User: The target is a LysR family substrate-binding domain-containing protein.

Target sequence: MTGSETSPSFRLAYVPGVTPTKWVRTWNERLPDIPLTLVPVTPAEAPAVLRDGGADAGLVRLPVDRTYFSAIPLYTETTVVVAPKDHLVAAADEVTAEDLADDIVLHPLDDVLAWEQRPGLPARERPATTADAIELVAAGIGLLVVPQSLARLHHRKDLTYRPVVEAPESGVALAWPEERTTDMVEDF

Starting binder sequence: SRSREELRKMLEEAQENPKEYAAKYNSESIYKAFENGDEDDLIEEVIFLAVEIYLELLRELRKQ

Predicted complex (target, then binder):
């Protein structure tokens, strides 16, 4: 019986807010012959990185283009509003989209939530990134609605967050190019 | 070992019902996660089962 002398690493892309390092120890215990390489990507980069072979699979946010990708849904996150600690939303345990109607709600260009109707009032310009939007919230210019993991990633002492009930949730999935798992039955 | 058809079917099950999939193939880990109330352990188990099947399918394709 011939065993494998070397194995290529498994390259796992991941988007902001996903923390695959939480299970690296378990990976090494279960798959000791396959080194894990983590590849941080933005949501915008993820489809191209996966399609072009920059990673073998990715932990990405749903939806994905099922024309090109297979995906296994893993979990969903609570959607939260990020606000200054002295903002009225901090007085409640949770809020609704209607509670935000009189507030400016920022909509960064890297937004991952799929609203049918966005809450609150639009800002004149869209911040380029979630990080830029967080700076504006900290300056008292609007609120930001994001998955909870992004609120944690961009936490600041002067900011807080509260769940937004009935908001779209952000799902995270393991995704890969569908062609990689398509059976080439013609070579049978 | 498993055929490509069996592996593809397993990946389809994981895509459609990930928690049931994890429970079907690793009930001891699911049972422990349920007792501890730790949903992160359940998610981890789904990830590992899915990756193991994905890697097995890739190995089958490399045999061609």
């Amino acid at each position: 019986m011939t065993g494998s002398e070397t194995s290529p690493s498994f390259r796992l892309a991941y988007v902001p807010g996903v923390t695959p390092t939480k299970w690296v120890r378990t990976w090494n215990e279960r798959l000791p012959d396959i080194p894990l390489t983590l590849v941080p990507v933005t949501p915008a980069e993820a489809p191209a990185v996966l399609r072009d072979g920059g990673a073998d699979a990715g932990l990405v946010r749903l939806p994905v283009d099922r024309t090109y990708f297979s995906a296994i849904p893993l979990y969903t996150e609570t959607t939260v509003v990020v606000a200054p600690k002295d903002h009225l939303v901090a007085a409640a345990d949770e809020v609704t989209a209607e509670d935000l109607a009189d507030d400016i709600v920022l909509h960064p260009l890297d937004d991952v939530l799929a609203w049918e109707q966005r809450p609150g009032l639009p800002a004149r310009e869209r911040p380029a990134t979630t990080a830029d939007a967080i700076e504006l919230v900290a300056a008292g210019i609007g609120l930001l609605v994001v998955p909870q993991s992004l609120a944690r990633l961009h936490h600041r002492k002067d900011l807080t967050y509260r769940p937004v009930v009935e908001a779209p949730e952000s799902g995270v999935a393991l995704a890969w190019p569908e062609e990689r798992t398509t059976d080439m039955v013609e070579d049978f | 070992s498993r055929s490509r058809e069996e592996l593809r079917k397993m990946l389809e099950e994981a895509q459609e019902n990930p928690k049931e999939y994890a429970a079907k193939y690793n009930s001891e880990s699911i049972y422990k996660a349920f007792e501890n109330g730790d949903e992160d352990d359940l998610i981890e188990e789904v990830i590992f089962l899915a990756v193991e099947i994905y890697l097995e399918l890739l190995r089958e394709l490399r045999k061609q």

All structures and binding outcomes discussed here are computed, not measured.

The first trial changes the binder with Glu5→Leu in helix 1, Arg59→Val in helix 4 and Gln64→Arg at the tail. The starting design has no reliable placement on the target, so its contacts are unknown. Can you tell me whether these mutations damage the interface?

Reply: Yes, predicted binding suffers. The variant cannot be placed reliably either, so no contacts explain the decline. The starting design stays.

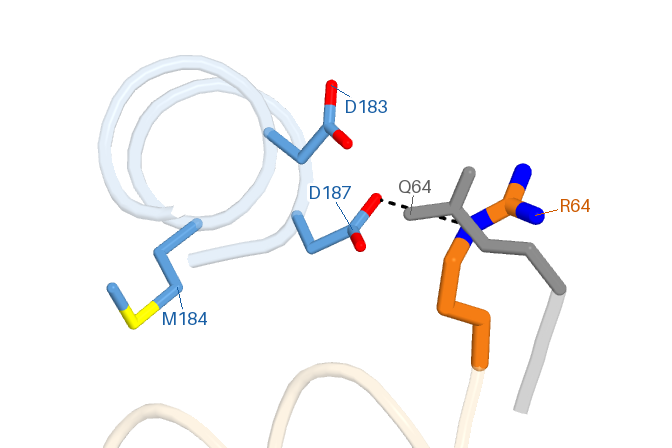
Binder Gln64→Arg is shown with target Asp183, Met184 and Asp187, with the old side chain gray, the new one orange and target residues blue. Throughout, dashed lines are the polar contacts of just the one model drawn; the text counts only contacts that most of the models share.

User: Would Arg8→Glu, Leu11→Met and Ala14→Lys, all in binder helix 1 and without known contacts, compromise the hold on the target?

Reply: Yes, the hold is predicted to weaken. There is still no trustworthy arrangement of the two proteins to suggest why, and the mutations are dropped.

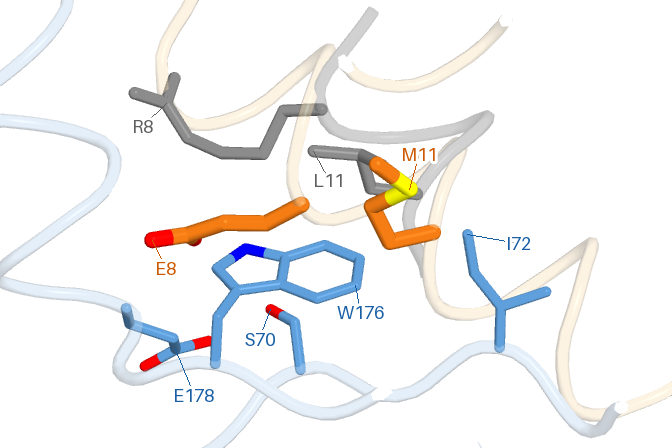
Binder Arg8→Glu and Leu11→Met are shown with target Ser70, Ile72, Trp176 and Glu178, with the old binder overlaid on the new pose.

User: The next trial combines binder Ala14→His in helix 1, Asn26→Ser in a loop and Tyr54→Val in helix 4, again with no known contacts. What happens to binding?

Reply: Decline, according to the prediction. The binder still finds no definite site, so the cause is unclear. The starting design remains the best design so far.

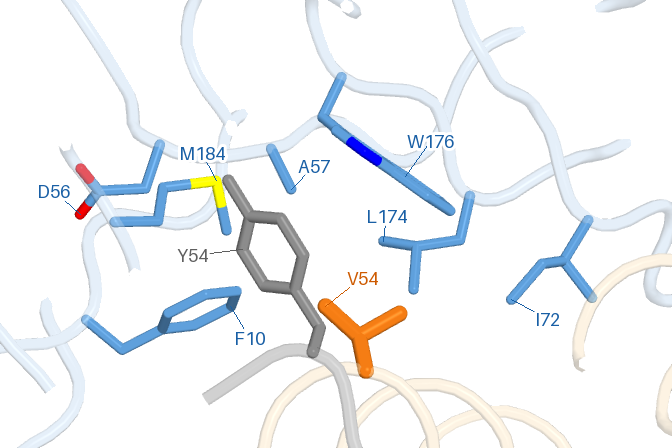
Binder Tyr54→Val is shown with target Phe10, Asp56, Ala57, Ile72, Leu174, Trp176 and Met184.

User: Do Val46→Leu, Phe48→Ile and Val51→Met damage the interface? All lie in binder helix 4, with no established partners.

Reply: No, they are predicted to benefit binding greatly, and the binder now settles into a defined site. Its Leu46 rests against target Leu74, its Ile48 meets target Thr26 and Trp27, and its Met51 reaches target Phe10, Leu12, Trp27 and Leu174.

Methionine is long and flexible, which may let it fill this hydrophobic patch where valine cannot. Leucine and methionine also favor a helix more than valine does. No single mutation can take the credit, and all three are carried forward.

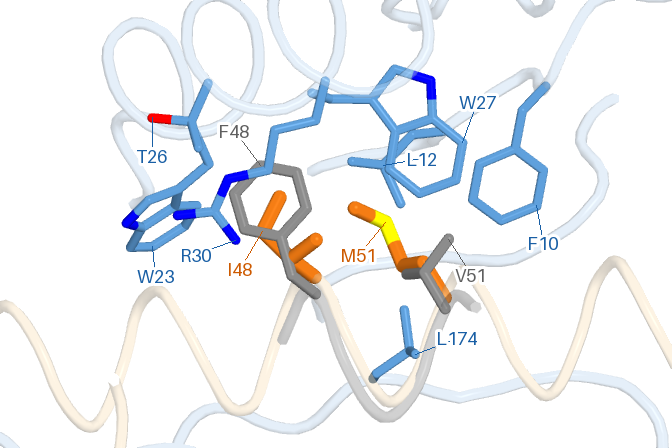
Binder Phe48→Ile and Val51→Met are shown with target Phe10, Leu12, Trp23, Thr26, Trp27, Arg30 and Leu174.

User: On that design, would Glu12→Lys, Ile47→Val and Tyr54→Phe loosen the hold? Binder Glu12 in helix 1 has no lasting contact. In helix 4, Ile47 touches target Trp23 and Leu74, while Tyr54 lies against target Phe10, Asp56, Ala57, Trp176 and Thr181 and hydrogen-bonds to that aspartate's backbone.

Reply: Yes, a weaker hold is expected, so they are not kept. Binder Lys12 finds no stable partner, and Val47 keeps the same neighbors with a smaller side chain. Binder Phe54, lacking the hydroxyl, loses the hydrogen bond and the contact with target Ala57. Binder Pro18 also leaves target Ile72. The missing bond and thinner packing may both contribute.

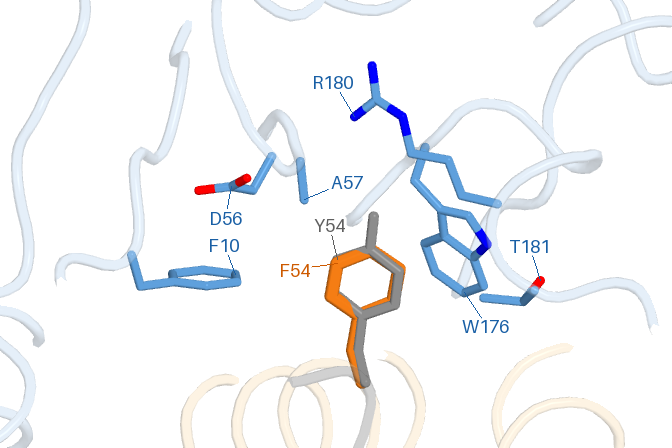
Binder Tyr54→Phe is shown with target Phe10, Asp56, Ala57, Trp176, Arg180 and Thr181.

User: Briefly describe the consequence of Ile48→Met, Met51→His and Glu52→Lys in binder helix 4. Beforehand, Ile48 touches target Thr26 and Trp27, Met51 touches target Phe10, Leu12, Trp27 and Leu174, and Glu52 touches target Trp27 and Leu31.

Reply: A steep predicted decline. The binder no longer has a dependable position. Polar histidine plausibly suits the hydrophobic patch poorly, although the charge reversal or the change at binder position 48 could also matter. None is kept.

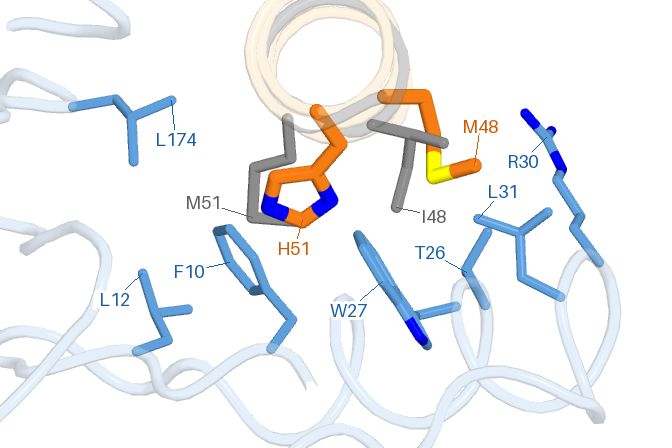
Binder Met51→His and Ile48→Met are shown with target Phe10, Leu12, Thr26, Trp27, Arg30, Leu31 and Leu174.

User: Can you tell me whether Arg8→His, Ile48→Trp and Leu55→Val harm the interface? Binder Arg8 in helix 1 hydrogen-bonds to the backbone of target Thr181 and touches target Thr182. In helix 4, Ile48 meets target Thr26 and Trp27, and Leu55 meets target Trp27 and Ile34.

Reply: No, predicted binding improves, making this the best design so far. The binder shifts on the target. Its His8 has no persistent contact, its Trp48 lies against target Trp23, and its Val55 keeps target Trp27.

Binder Gln15 trades a hydrogen bond to the backbone of target Ala71 for bonds to the backbone of target Pro73 and Leu74, and binder Asp40 forms a salt bridge with target Arg152. Binder Leu11 and Ala14 leave target Trp176 and Ile72, respectively. The bulky tryptophan may encourage a better seating, but this trial cannot separate the mutations.

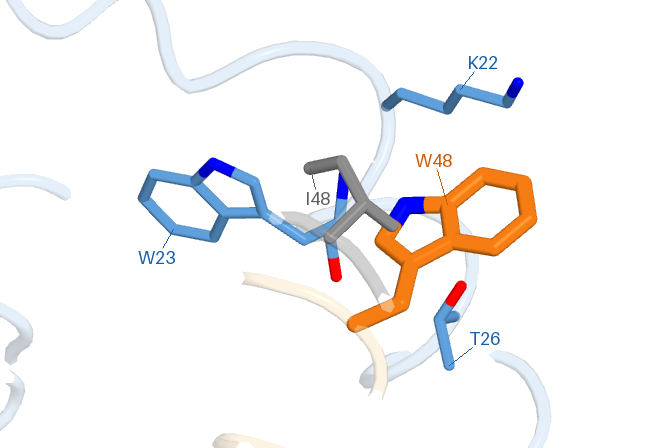
Binder Ile48→Trp is shown with target Lys22, Trp23 and Thr26, with the old binder overlaid on the new pose.

User: Would Val55→Phe alone compromise the hold? This valine in binder helix 4 touches target Trp27.

Reply: Unlikely; the modelled hold tightens, and the mutation is kept. Binder Phe55 reaches target Phe10 as well as Trp27. A large, wholly nonpolar ring probably fits well against these aromatic residues, enough to outweigh binder Leu58 leaving target Phe188 and binder Leu61 leaving target Thr181.

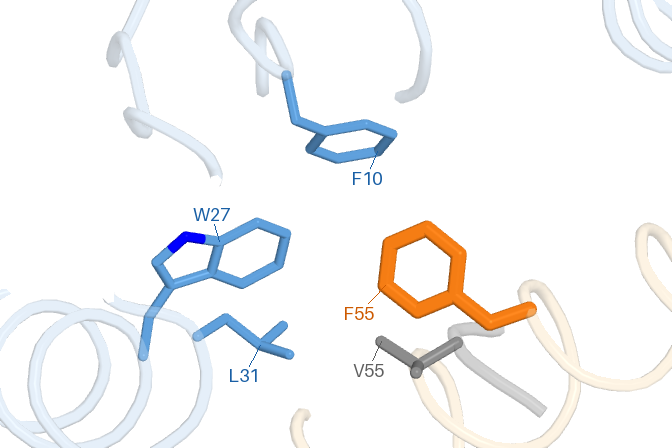
Binder Val55→Phe is shown with target Phe10, Trp27 and Leu31.

User: Give me a word for Phe55→Tyr, Leu57→Thr and Arg62→Val in binder helix 4. Phe55 sits against target Phe10 and Trp27, Leu57 against target Trp176, and Arg62 against target Val185.

Reply: Decline is the prediction. Binder Val62 still meets target Val185, but binder Tyr55 and Thr57 hold no stable contacts. Both bring a hydroxyl to a nonpolar contact, which may disrupt the packing. The best design so far is unchanged.

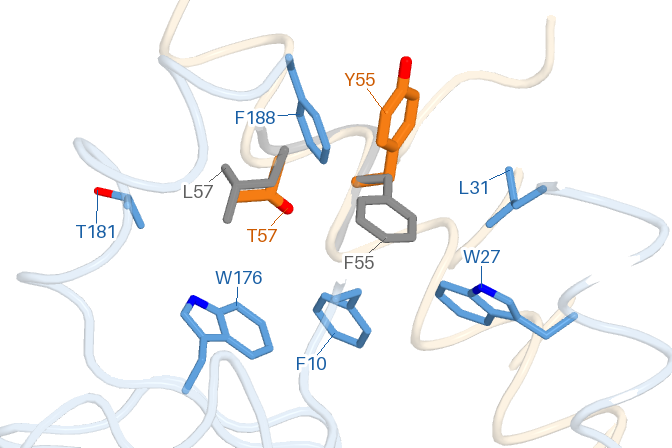
Binder Phe55→Tyr and Leu57→Thr are shown with target Phe10, Trp27, Leu31, Trp176, Thr181 and Phe188.

User: Do Asp40→Val, Leu61→Ile and Arg62→Asn in binder helix 4 damage the interface? At this stage Asp40 only grazes target Lys22, Leu61 has no regular partner, and Arg62 rests on target Val185.

Reply: Yes, binding is predicted to suffer badly, and the set is dropped. Binder Val40 still grazes target Lys22 and binder Ile61 gains target Met184, while binder Asn62 loses target Val185. Asparagine may be too short to reach, and the new residues favor helices less, but these modest contact changes do not fully explain so large a decline.

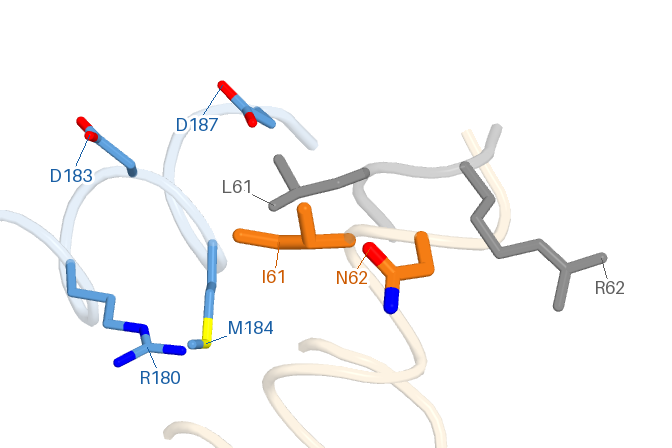
Binder Arg62→Asn and Leu61→Ile are shown with target Arg180, Asp183, Met184 and Asp187, with the old binder overlaid on the new pose.

User: Would His8→Arg, restoring the starting residue in binder helix 1, weaken the hold? The histidine makes no consistent contact with the target.

Reply: Yes, the predicted hold weakens sharply, so histidine stays. Arginine makes no consistent contact either. Elsewhere, binder Gln15 loses its hydrogen bonds to the backbone of target Pro73 and Leu74, while binder Tyr54 gains one to the backbone of target Asp56 and touches target Ala57. The effect seems indirect, perhaps through how helix 1 sits against the target strand.

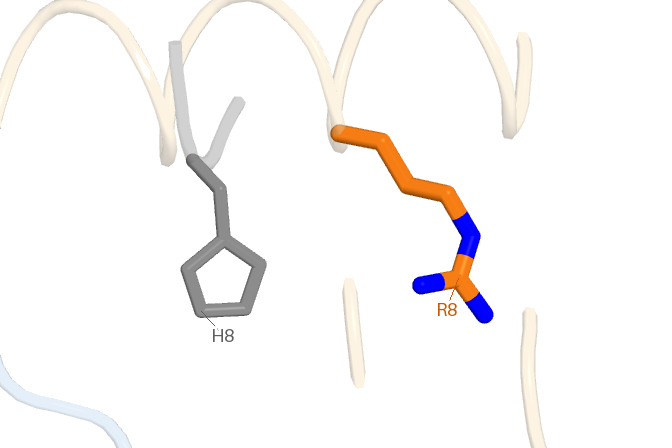
Binder His8→Arg is shown with the old binder overlaid on the new pose and no target residue near enough to draw.

User: Sum up the effect of Glu44→Gln, Glu52→Lys and Arg62→His in binder helix 4. Glu44 lies against target Lys22 and Trp23, Glu52 brushes target Arg30, and Arg62 touches target Val185.

Reply: A large computed decline, so none is kept. The binder cannot be placed with confidence. Removing negative charge near target Lys22 and reversing it near target Arg30 may spoil the electrostatic match, though the histidine could contribute too.

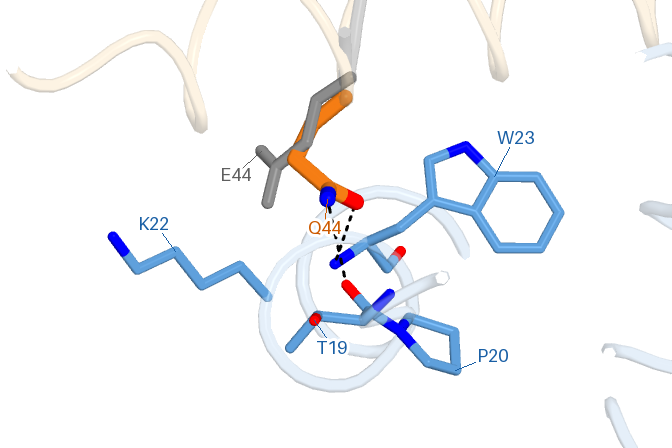
Binder Glu44→Gln is shown with target Thr19, Pro20, Lys22 and Trp23.

User: Can you tell me whether Glu44→Asp, Ala50→Met and Leu58→Ile hurt the interface? In binder helix 4, Glu44 meets target Lys22 and Trp23, Ala50 sits against target Ile72 and Leu174, and Leu58 skims target Thr181 and Val185.

Reply: Yes, binding is expected to suffer greatly, and these are also discarded. No reliable complex emerges. Methionine may crowd the space that alanine fits, while aspartate keeps the charge but shortens the reach. Neither effect can be separated from that of the isoleucine.

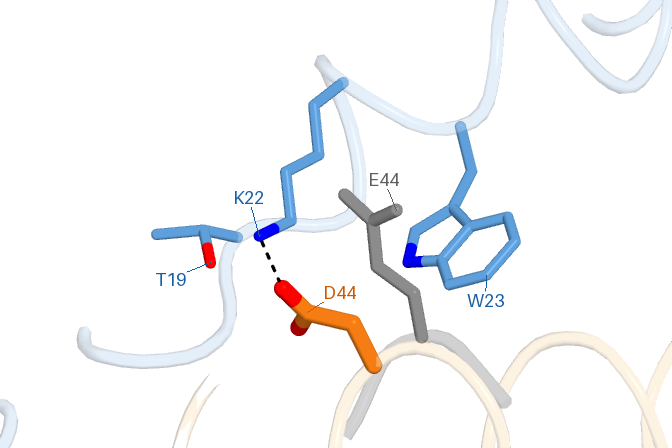
Binder Glu44→Asp is shown with target Thr19, Lys22 and Trp23.

User: Would Trp48→Ile alone compromise the hold? This tryptophan in binder helix 4 now spans target Trp23, Thr26, Trp27, Arg30 and Leu31.

Reply: Yes, severely in the prediction, so tryptophan stays. Binder Ile48 keeps target Thr26, Trp27 and Arg30 but misses Trp23 and Leu31. Target Lys22 loses its salt bridge with binder Asp41 and its contact with binder Glu44, and binder Ala50 leaves target Ile72.

A new salt bridge from binder Glu45 to target Arg30 does not make up for this, nor do contacts from binder Gln15 and Tyr54 to target Leu74 and Leu174, respectively. The broad indole ring probably covers the target helix and steadies neighboring contacts in a way isoleucine cannot.

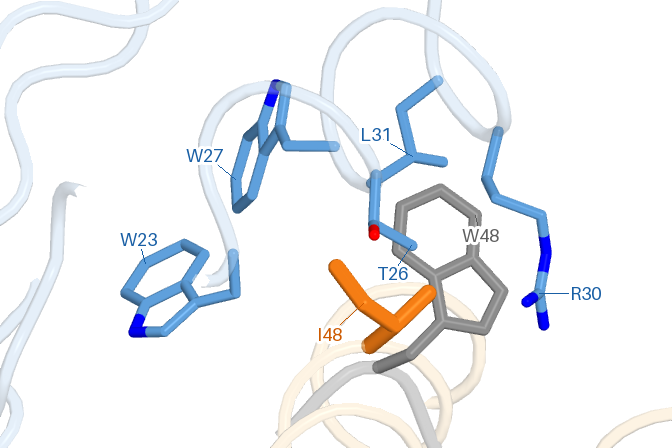
Binder Trp48→Ile is shown with target Trp23, Thr26, Trp27, Arg30 and Leu31.

User: In brief, what follows from Trp48→Ile, Met51→Leu and Leu58→Ile in binder helix 4? Trp48 covers that same target helix, Met51 nestles among target Phe10, Trp23, Trp27 and Leu174, and Leu58 lightly touches target Thr181 and Val185.

Reply: A major predicted decline, and the set is rejected. The binder has no well-defined position. Replacing the tryptophan is already costly alone, and branched leucine may also fit the hydrophobic patch less well than flexible methionine.

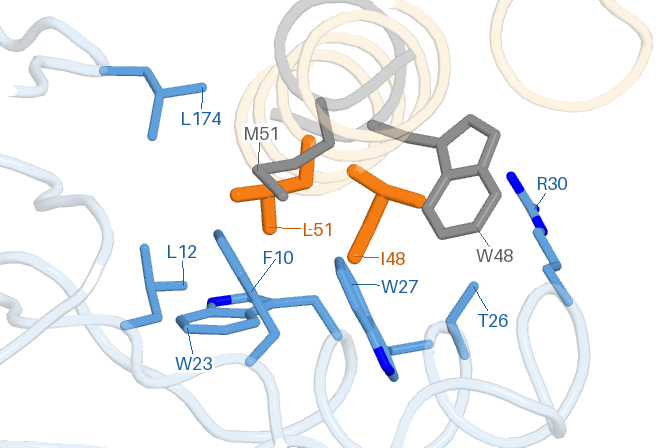
Binder Trp48→Ile and Met51→Leu are shown with target Phe10, Leu12, Trp23, Thr26, Trp27, Arg30 and Leu174.

User: Which design is best overall?

Reply: The one carrying Arg8→His, Val46→Leu, Phe48→Trp, Val51→Met and Leu55→Phe relative to the starting binder. It is predicted to bind far better than the start, with a confidently modelled interface.

Final binder sequence: SRSREELHKMLEEAQENPKEYAAKYNSESIYKAFENGDEDDLIEELIWLAMEIYFELLRELRKQ

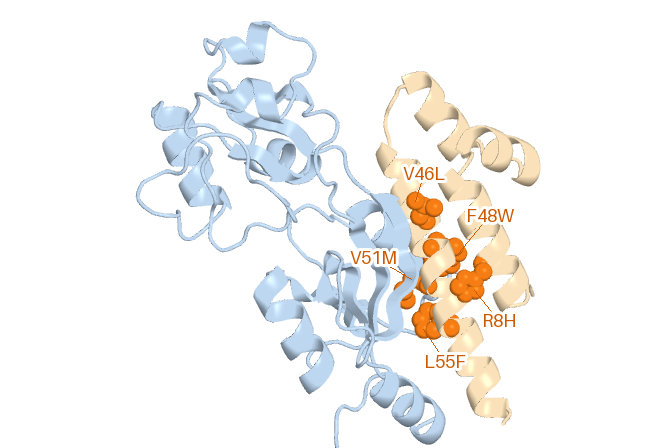
The whole final complex is shown with the target pale blue, the binder pale orange and the side chains that differ from the start as orange spheres.

User: What does this target want from a binder?

Reply: The predictions favor a helix with a broad hydrophobic face against target Phe10, Trp23, Trp27 and Leu174. Single mutations support tryptophan over isoleucine at binder position 48 and phenylalanine over valine at 55. They also support histidine over arginine at binder position 8, possibly because it lets binder Gln15 bond to the target backbone.

The remaining evidence comes from grouped mutations and modelled contacts. In the binder, it favors flexible Met51 at the center, aliphatic Leu46 and Ile47 beside it, small Ala50, and Tyr54 and Leu57 against target Trp176. Binder Ile43 and Ile53 extend the face to target Tyr75 and Ile72, respectively. At the edges, acidic binder Asp41 and Glu44 suit target Lys22, and binder Arg62 reaches target Val185.

The predictions argue most directly against shrinking binder Trp48 or Phe55, or restoring Arg8. More tentatively, they discourage polar groups at binder positions 51, 55 and 57, bulk at 50, removing the hydroxyl at 54, and losing the acidic side chains near target Lys22 and Arg30.